Antibody mutations at the surface of a nuclear transport factor 2 family protein

The target is a nuclear transport factor 2 family protein from Hyphomicrobiales. The site considered here comprises part of a helix, neighboring strands and the loops around them, and the binder is an antibody Fv.

Target sequence: MPSDPVWTLERSFWLEGASFYDAHLHAGAVMIFPHMGTLDRISIIESLAAASRWTEVEMEERHTAAADHTIVLTYLAVAHRDTDPPYRAFCSSTYVRTGDDWMMLAHQQTPQD

Starting design: VH: QVQLVQSGAEVKKPGSSVKVSCKASGGTIDDFTLSWVRQAPGQGLEWMGWISSEVGLLNYAQKFQGRVIITADESSNTAYMELNSLKSEDTAVYYCAKWVQMSDEDDSNNYIIVIDIWGQGTMVTVSS VL: DIVLTQTPLSLPVSLGDQASISCRSSQSLLDSDGGRNRHWYLQKPGQSPKLLIYKLPDLYSGVPDRFSGSGSGTDFTLKISRVEAEDLGVYFCSQKARPPRNTFGAGTKLELK

Modelled complex:
């Protein structure tokens, strides 16, 4: 069964680097991370250039809300990297339709603990 | 409260590397956004980069790209800045510094992120 | 990147003098309503920088009210109404660049004549 294309994109935003973000972030995209406030599109991509990405992510408690060319995803992320304990955060992401593609407009992470 | 204690002064030869440590107390380093800033003798402050280990983000100033490595180790509650291929112009005091989000009480919907907590600095001298 | 230009670079004073230090930004980073993310730091000899003014004109905790800040557009100013010995040192202006970066001025040394 084919996955919803936005959930496939959401997984890739955890696992892929700056080139994927550059291709799939809306021009006005913003993200909110714990203890950093809001990052704009340029800052998001710059902050990935030297970063190691997550090696695996599970997305639990998935919910999709849709309205008029807009999809909102909410979920509990469980992200893994090498030997560290997993990072757990409640997440929301907003995608807008741009032509035939979905582009991420907003993302927020709230750590579970 | 949160304190940052850095490793001691170092004397290095050109072409070598230095790794400065920054140990946190009063908080968990993974929860911090930490910047590294340097100051050459008699000069101003120069931002080098920052790390947020919890969210897996890292940024280097373009001037230092390829020469600087910033890491953090939660088990020792310590961040590190390594600068490679040292030159005499890298002689400076190196600071680690924590970002703080400050909210206005009662008045404004504006929040500010500012460097508030500084380590004591680590003098690195590069000389033949 | 944003360049902050401070004037003067050296400011000789007598105790009790009024002092004024200026900072000019190469770009205006105004919020949607004209807000500014401008800060001032004081570095005393042998010490790390300490925050004096954040989100102009707010004084940081414990800073005496003889310090004040003002500014508009690309220009902002730190004033000391009556210089005391503990005010001597190097003053740096700072402006929030794109998160998570800060930009610093070259510094103004406040010193006795």
């Amino acid at each position: 069964m084919p996955s919803d294309p936005v959930w496939t994109l959401e997984r890739s935003f955890w696992l892929e680097g700056a080139s994927f973000y550059d291709a799939h972030l809306h021009a006005g995209a913003v993200m909110i991370f714990p203890h950093m406030g809001t990052l704009d599109r340029i800052s998001i991509i710059e902050s990935l250039a030297a970063a190691s990405r997550w090696t695996e992510v599970e997305m639990e408690e998935r919910h999709t809300a849709a309205a008029d060319h807009t999809i909102v995803l909410t979920y509990l992320a469980v992200a893994h990297r090498d030997t560290d304990p997993p990072y757990r955060a409640f997440c929301s992401s907003t995608y807008v339709r741009t032509g035939d593609d979905w582009m991420m407009l907003a993302h927020q992470q709230t750590p579970q603990d | 409260q949160v304190q940052l204690v850095q490793s001691g002064a170092e004397v290095k030869k050109p072409g070598s590397s230095v790794k400065v440590s920054c140990k946190a107390s009063g908080g968990t380093i993974d929860d911090f956004t930490l910047s590294w800033v340097r100051q050459a003798p008699g000069q101003g402050l120069e931002w080098m980069g920052w790390i947020s280990s919890e969210v897996g983000l890292l940024n280097y100033a373009q001037k230092f790209q390829g020469r600087v490595i910033i890491t953090a180790d939660e088990s020792s509650n310590t961040a590190y800045m390594e600068l490679n291929s040292l030159k005499s112009e890298d002689t400076a005091v190196y600071y680690c510094a924590k970002w703080v989000q400050m909210s206005d009480e009662d008045d404004s919907n504006n929040y500010i992120i500012v460097i508030d907590i500084w380590g004591q600095g680590t003098m690195v001298t590069v000389s033949s | 990147d944003i360049v902050l230009t401070q004037t003067p670079l050296s400011l000789p004073v007598s105790l009790g003098d009024q002092a004024s230090i200026s900072c000019r930004s190469s770009q205006s980073l105004l919020d949607s309503d004209g807000g500014r993310n401008r800060h001032w730091y004081l570095q005393k000899p042998g010490q790390s920088p300490k925050l004096l003014i954040y989100k102009l004109p707010d004084l940081y905790s414990g800073v005496p009210d003889r310090f004040s800040g003002s500014g508009s557009g690309t220009d902002f100013t730190l004033k000391i109404s009556r210089v005391e010995a503990e005010d001597l040192g190097v003053y740096f202006c700072s402006q929030k660049a794109r998160p998570p970066r800060n930009t610093f001025g070259a510094g103004t040394k406040l010193e006795l004549k």

Antibody residues carry the prefix H: or L: for the heavy or light chain, and target residues carry none. Numbering is sequential along each chain and follows no antibody scheme. All structures and changes in binding are computed predictions, not measurements. Each variant is made from, and compared with, the best design so far, called the incumbent.

Relative to the starting design, H:T33P, H:L58V and H:Q101M together are predicted to favor complex formation. Proline trades a hydrogen bond to the His35 backbone for packing against that residue, while methionine reaches Met36 and Gly37, where glutamine had no lasting contact. H:Val58 preserves the backbone hydrogen bond with Ser47. Added nonpolar contact may explain the gain, though no single mutation can be credited. All three are carried forward.

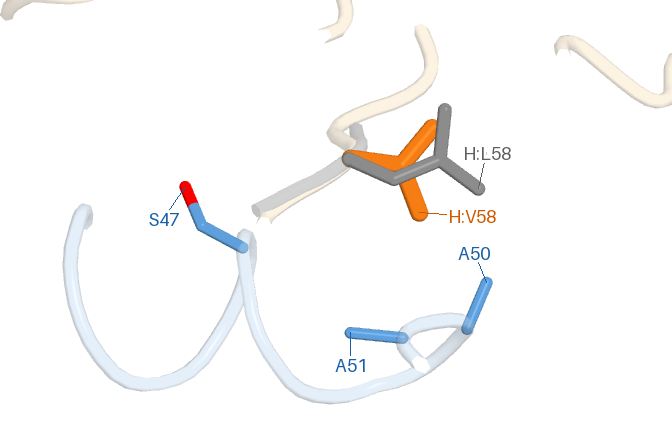
H:L58V beside Ser47, Ala50 and Ala51, with the old side chain gray, the new one orange and target residues blue. Only one of the repeated predictions is pictured each time, with dashes for its possible hydrogen bonds; the description keeps to bonds found in a majority of the models.

The model suggests that H:L57M, H:V58Y and H:N59H leave affinity far lower than before. The original stretch lies against Phe33, Glu46 to Leu48, Ala50 and Ala51. Larger rings may fit poorly there, but the variant has no reliable placement to inspect.

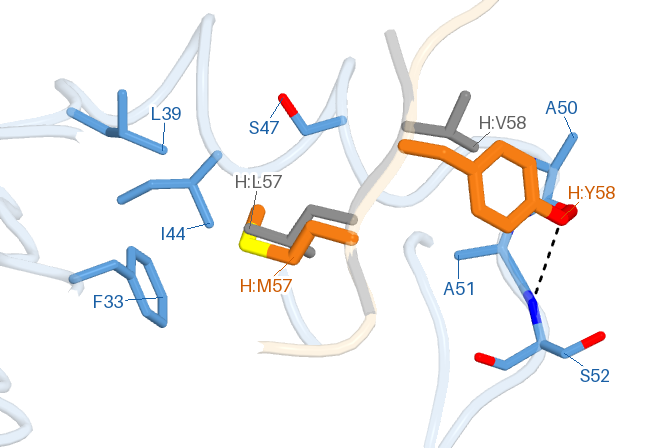
H:V58Y and H:L57M near Phe33, Ser47 and Ala51.

Placed in the incumbent, H:W50I and H:G56L seem favorable to predicted binding. The smaller isoleucine still touches Met36, and leucine rests against Arg53 and Trp54, along a loop that glycine only grazed. Covering this loop plausibly helps, although the mutations are not tested separately. Both enter the incumbent.

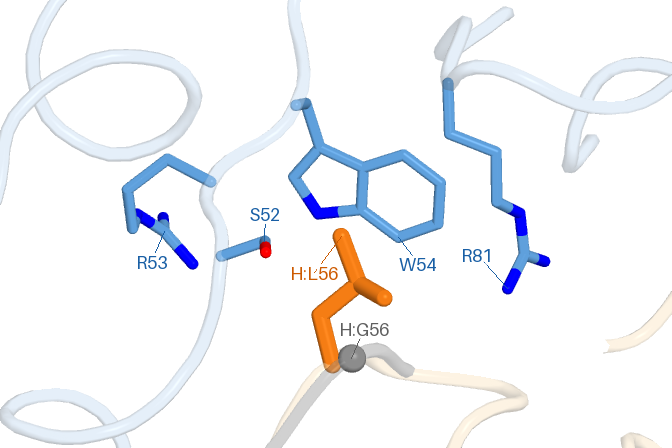
H:G56L with Ser52, Arg53, Trp54 and Arg81.

With H:D30N and H:P33V, computed affinity decreases. Position 30 stays marginal to Arg81, and valine retains proline's contacts with His35 and Met36. Elsewhere, H:Ile50 leaves Met36 and H:Glu74 loses its salt bridge to Arg81, so the cost may be indirect.

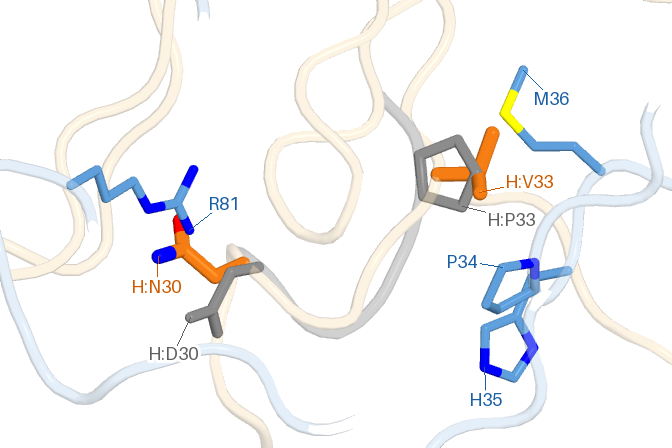
H:P33V and H:D30N near His35, Met36 and Arg81.

The mutations H:L56F, H:V58F and H:N59Y compromise predicted affinity. The rings at 56 and 59 touch more of the target, but position 58 loses its backbone hydrogen bond with Ser47 and H:Leu57 parts from Leu48. Extra bulk may displace a closely fitted segment.

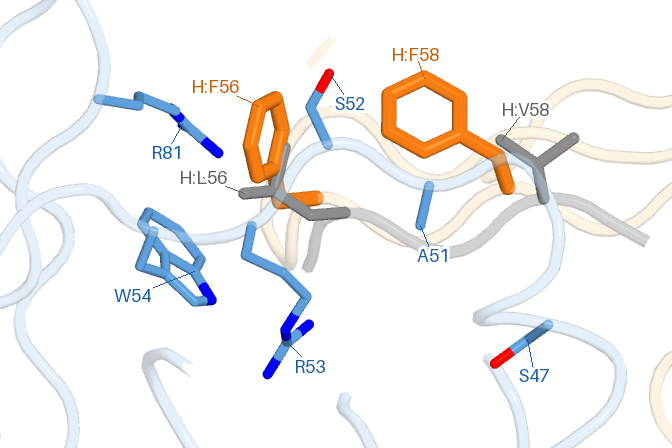
H:L56F and H:V58F with Ser47, Ala51, Arg53 and Trp54.

In terms of modelled binding, H:E54R with H:L57I is a large step backward. No dependable complex emerges. One mutation reverses the charge of a hydrogen-bond partner of His35, and the other reshapes a side chain fitted against Phe33, Ser47 and Leu48. Either could be responsible.

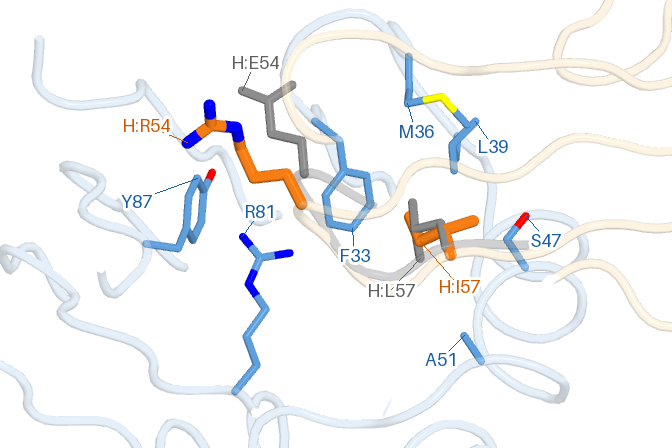
H:L57I and H:E54R overlaid on the incumbent's pose, near Phe33, Ser47 and Arg81.

Relative to the incumbent, L:P100L seems to leave predicted complex formation essentially unaffected. Leucine covers Met36 and Leu39 as proline does, suggesting that this hydrophobic patch accepts either. Proline is retained.

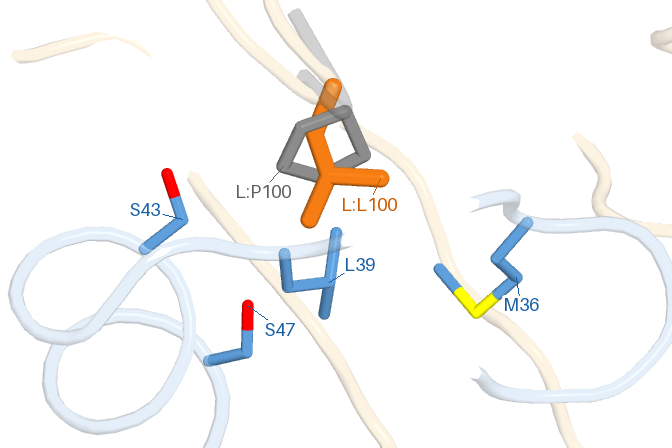
L:P100L beside Met36 and Leu39.

The model suggests that H:E54Q, L:R98L and L:R101N leave affinity much lower. Both arginines give up salt bridges to Glu46, and glutamine lacks glutamate's hydrogen bond to His35. Lost charge pairing is a likely contributor, though heavy-chain packing at positions 56 to 58 also thins.

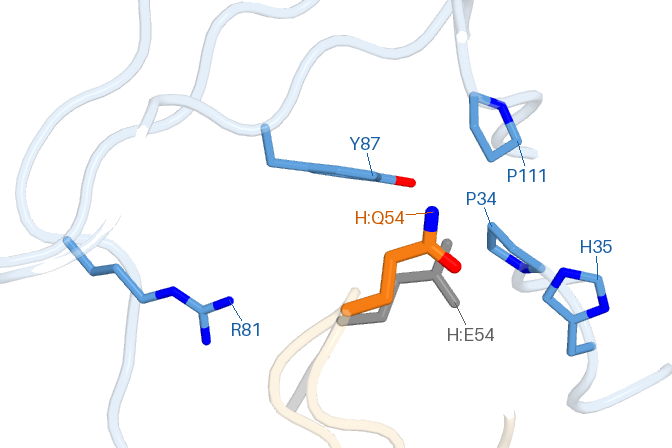
H:E54Q among Pro34, His35 and Tyr87.

Introduced alone, H:P33N appears strongly unfavorable to computed binding. Proline sits against His35 and Met36, whereas the asparagine variant cannot be placed with confidence. Since threonine and valine both permit a complex, compact shape may matter here more than polarity alone.

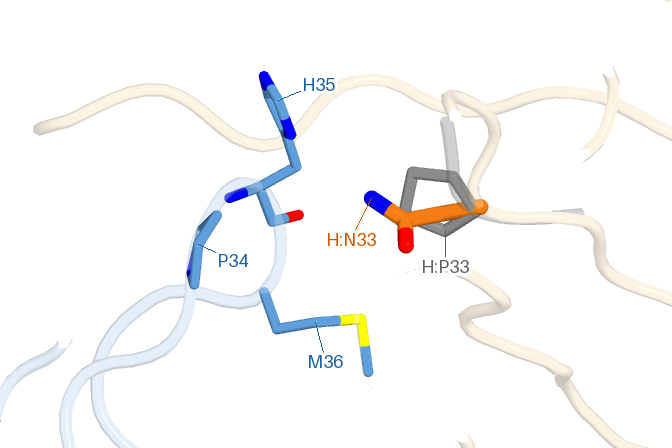
H:P33N overlaid on the incumbent's pose, beside Pro34, His35 and Met36.

For the variant with H:E54T and L:R98H, predicted affinity falls. Threonine makes a backbone hydrogen bond to Arg81 but abandons Pro34 and His35. Histidine, shorter than arginine and mostly neutral, keeps neither the Glu46 salt bridge nor the Ser43 hydrogen bond.

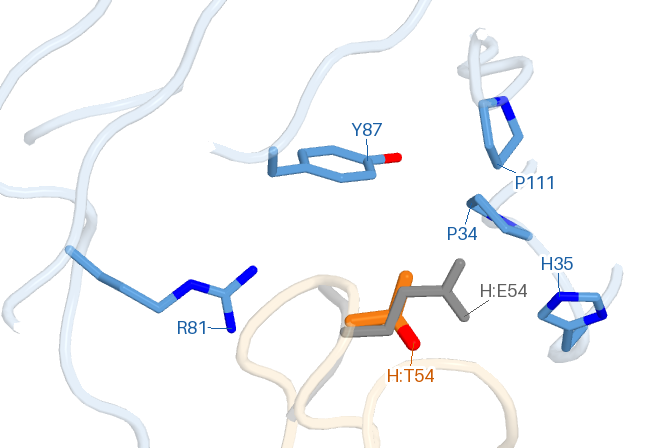
H:E54T near Pro34, His35 and Arg81.

The mutations H:D30W and H:N59L reduce expected affinity. Tryptophan merely brushes Arg81 and Thr83, adding little. Leucine lies against Glu46 and Ser47 but cannot reproduce asparagine's hydrogen bonds to them, which may account for the loss.

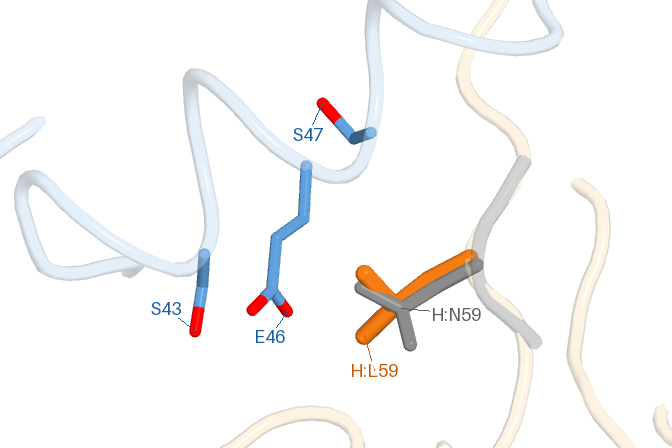
H:N59L with Ser43, Glu46 and Ser47.

In terms of predicted binding, combining H:E54F, H:N59T and L:R98E is a major setback. The model finds no convincing arrangement. The replaced residues made polar contacts with His35, Ser43, Glu46 and Ser47, and the new glutamate would probably repel Glu46.

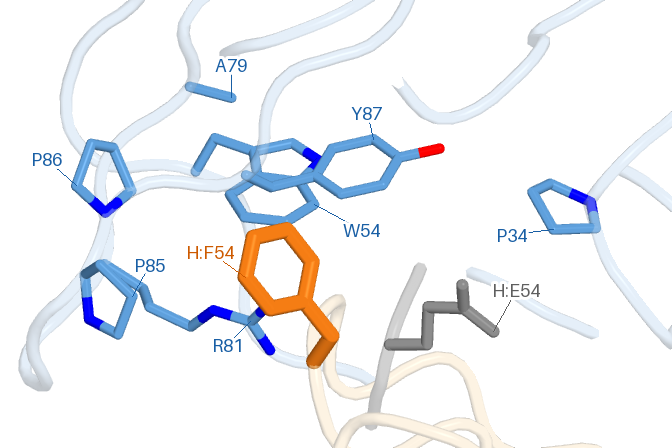
H:E54F overlaid on the incumbent's pose, near Pro34, Arg81 and Tyr87.

Relative to the incumbent, H:L56F, H:L57Q and L:R98F are predicted to disfavor complex formation sharply. The bound geometry is uncertain. H:Phe56 was compatible with a complex earlier, so suspicion falls more on placing polar glutamine against Phe33 and Leu48, or on removing the arginine's charge.

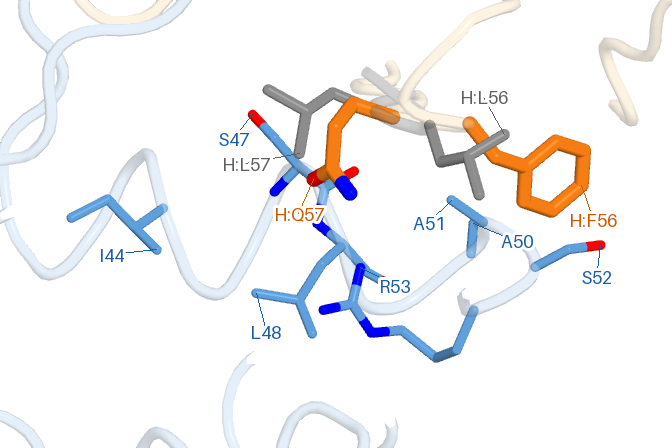
H:L57Q and H:L56F overlaid on the incumbent's pose, near Ser47, Leu48 and Arg53.

The model suggests that L:K96I leaves affinity higher than before. Neither side chain makes a persistent target contact. Nearby, L:Arg98 exchanges Glu46 and Ser43 for a salt bridge with Asp40, while H:Asn59 loses its hydrogen bond to Glu46. These shifts do not clearly explain the gain. The mutation joins the incumbent.

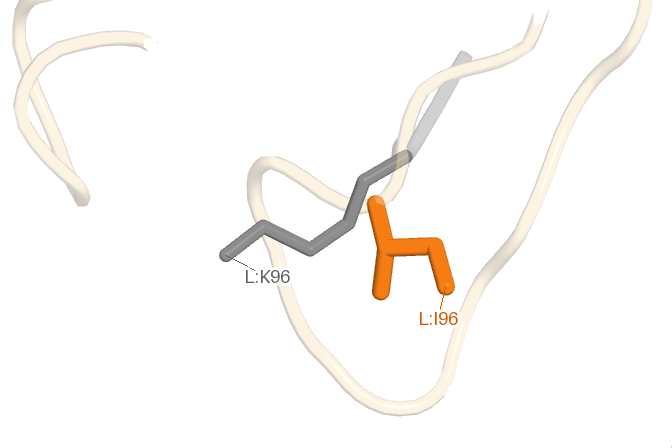
L:K96I, with no target residue close enough to be drawn.

Placed in this incumbent, H:L57M and H:N59D seem unfavorable to modelled binding. Methionine reaches Met36 and Leu39 but leaves Leu48. Aspartate loses the Ser47 hydrogen bond and brings a negative charge close to Glu46, a plausible source of repulsion.

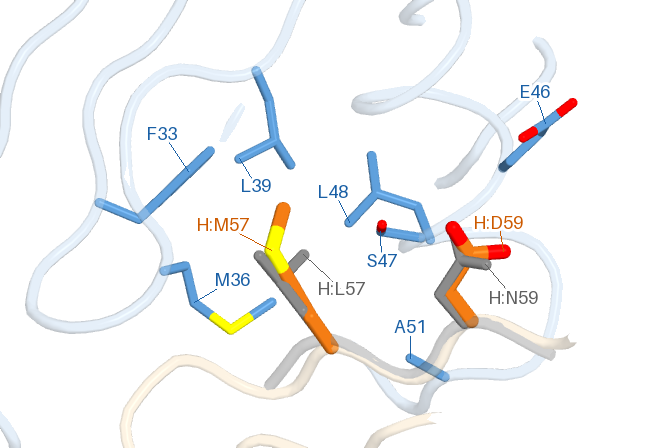
H:L57M and H:N59D with Phe33, Glu46, Ser47 and Leu48.

With H:L57T, L:P100Y and L:R101K, computed affinity drops steeply, and no trustworthy structure results. Threonine offers Phe33 and Leu48 less hydrophobic surface, tyrosine may crowd Met36 and Leu39, and lysine may pair differently with Glu46. Their effects cannot be separated.

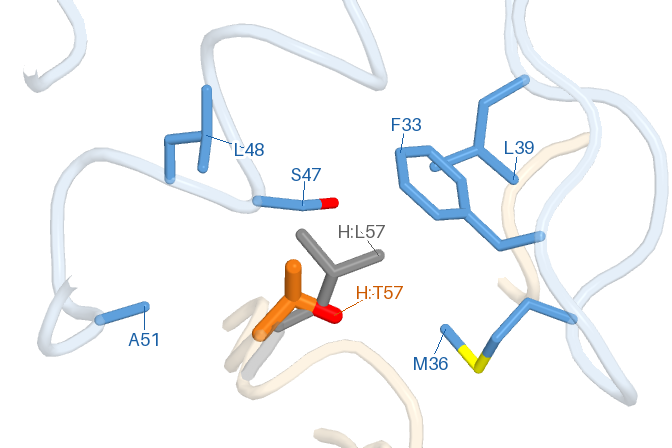
H:L57T overlaid on the incumbent's pose, near Phe33, Ser47 and Leu48.

The best design overall carries H:T33P, H:W50I, H:G56L, H:L58V, H:Q101M and L:K96I. It is predicted to bind far better than the starting design, through a confidently modelled interface.

Final sequence: VH: QVQLVQSGAEVKKPGSSVKVSCKASGGTIDDFPLSWVRQAPGQGLEWMGIISSEVLLVNYAQKFQGRVIITADESSNTAYMELNSLKSEDTAVYYCAKWVMMSDEDDSNNYIIVIDIWGQGTMVTVSS VL: DIVLTQTPLSLPVSLGDQASISCRSSQSLLDSDGGRNRHWYLQKPGQSPKLLIYKLPDLYSGVPDRFSGSGSGTDFTLKISRVEAEDLGVYFCSQIARPPRNTFGAGTKLELK

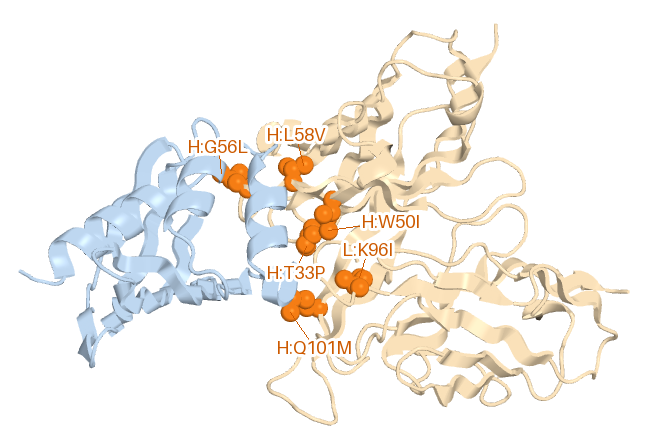
The final complex, with the target pale blue, the antibody pale orange and the side chains that differ from the start as orange spheres.

The predictions favor an interface built around the second heavy-chain hypervariable loop, with moderately sized aliphatic side chains: H:Leu56 against Arg53 and Trp54, H:Leu57 against Phe33 and Leu48, and H:Val58 with its backbone bonded to Ser47. Nonpolar H:Pro33, H:Ile50 and H:Met101 cover His35 and Met36, while proline or leucine serves at L:100. Isoleucine is preferred to lysine at L:96, for reasons that remain unclear.

Around this packing, the predictions favor H:Glu54 bonded to His35, H:Asn59 bonded to Ser47, acidic H:Asp30 and H:Glu74 near Arg81, and L:Arg98 and L:Arg101 facing Asp40 and Glu46. They argue against asparagine at H:33, several aromatic rings across H:56 to H:59, negative charge beside Glu46, and replacement of H:Glu54, H:Leu57, H:Asn59 or the two arginines. Only the first of these cautions rests on an isolated mutation, and the others are inferred from combinations.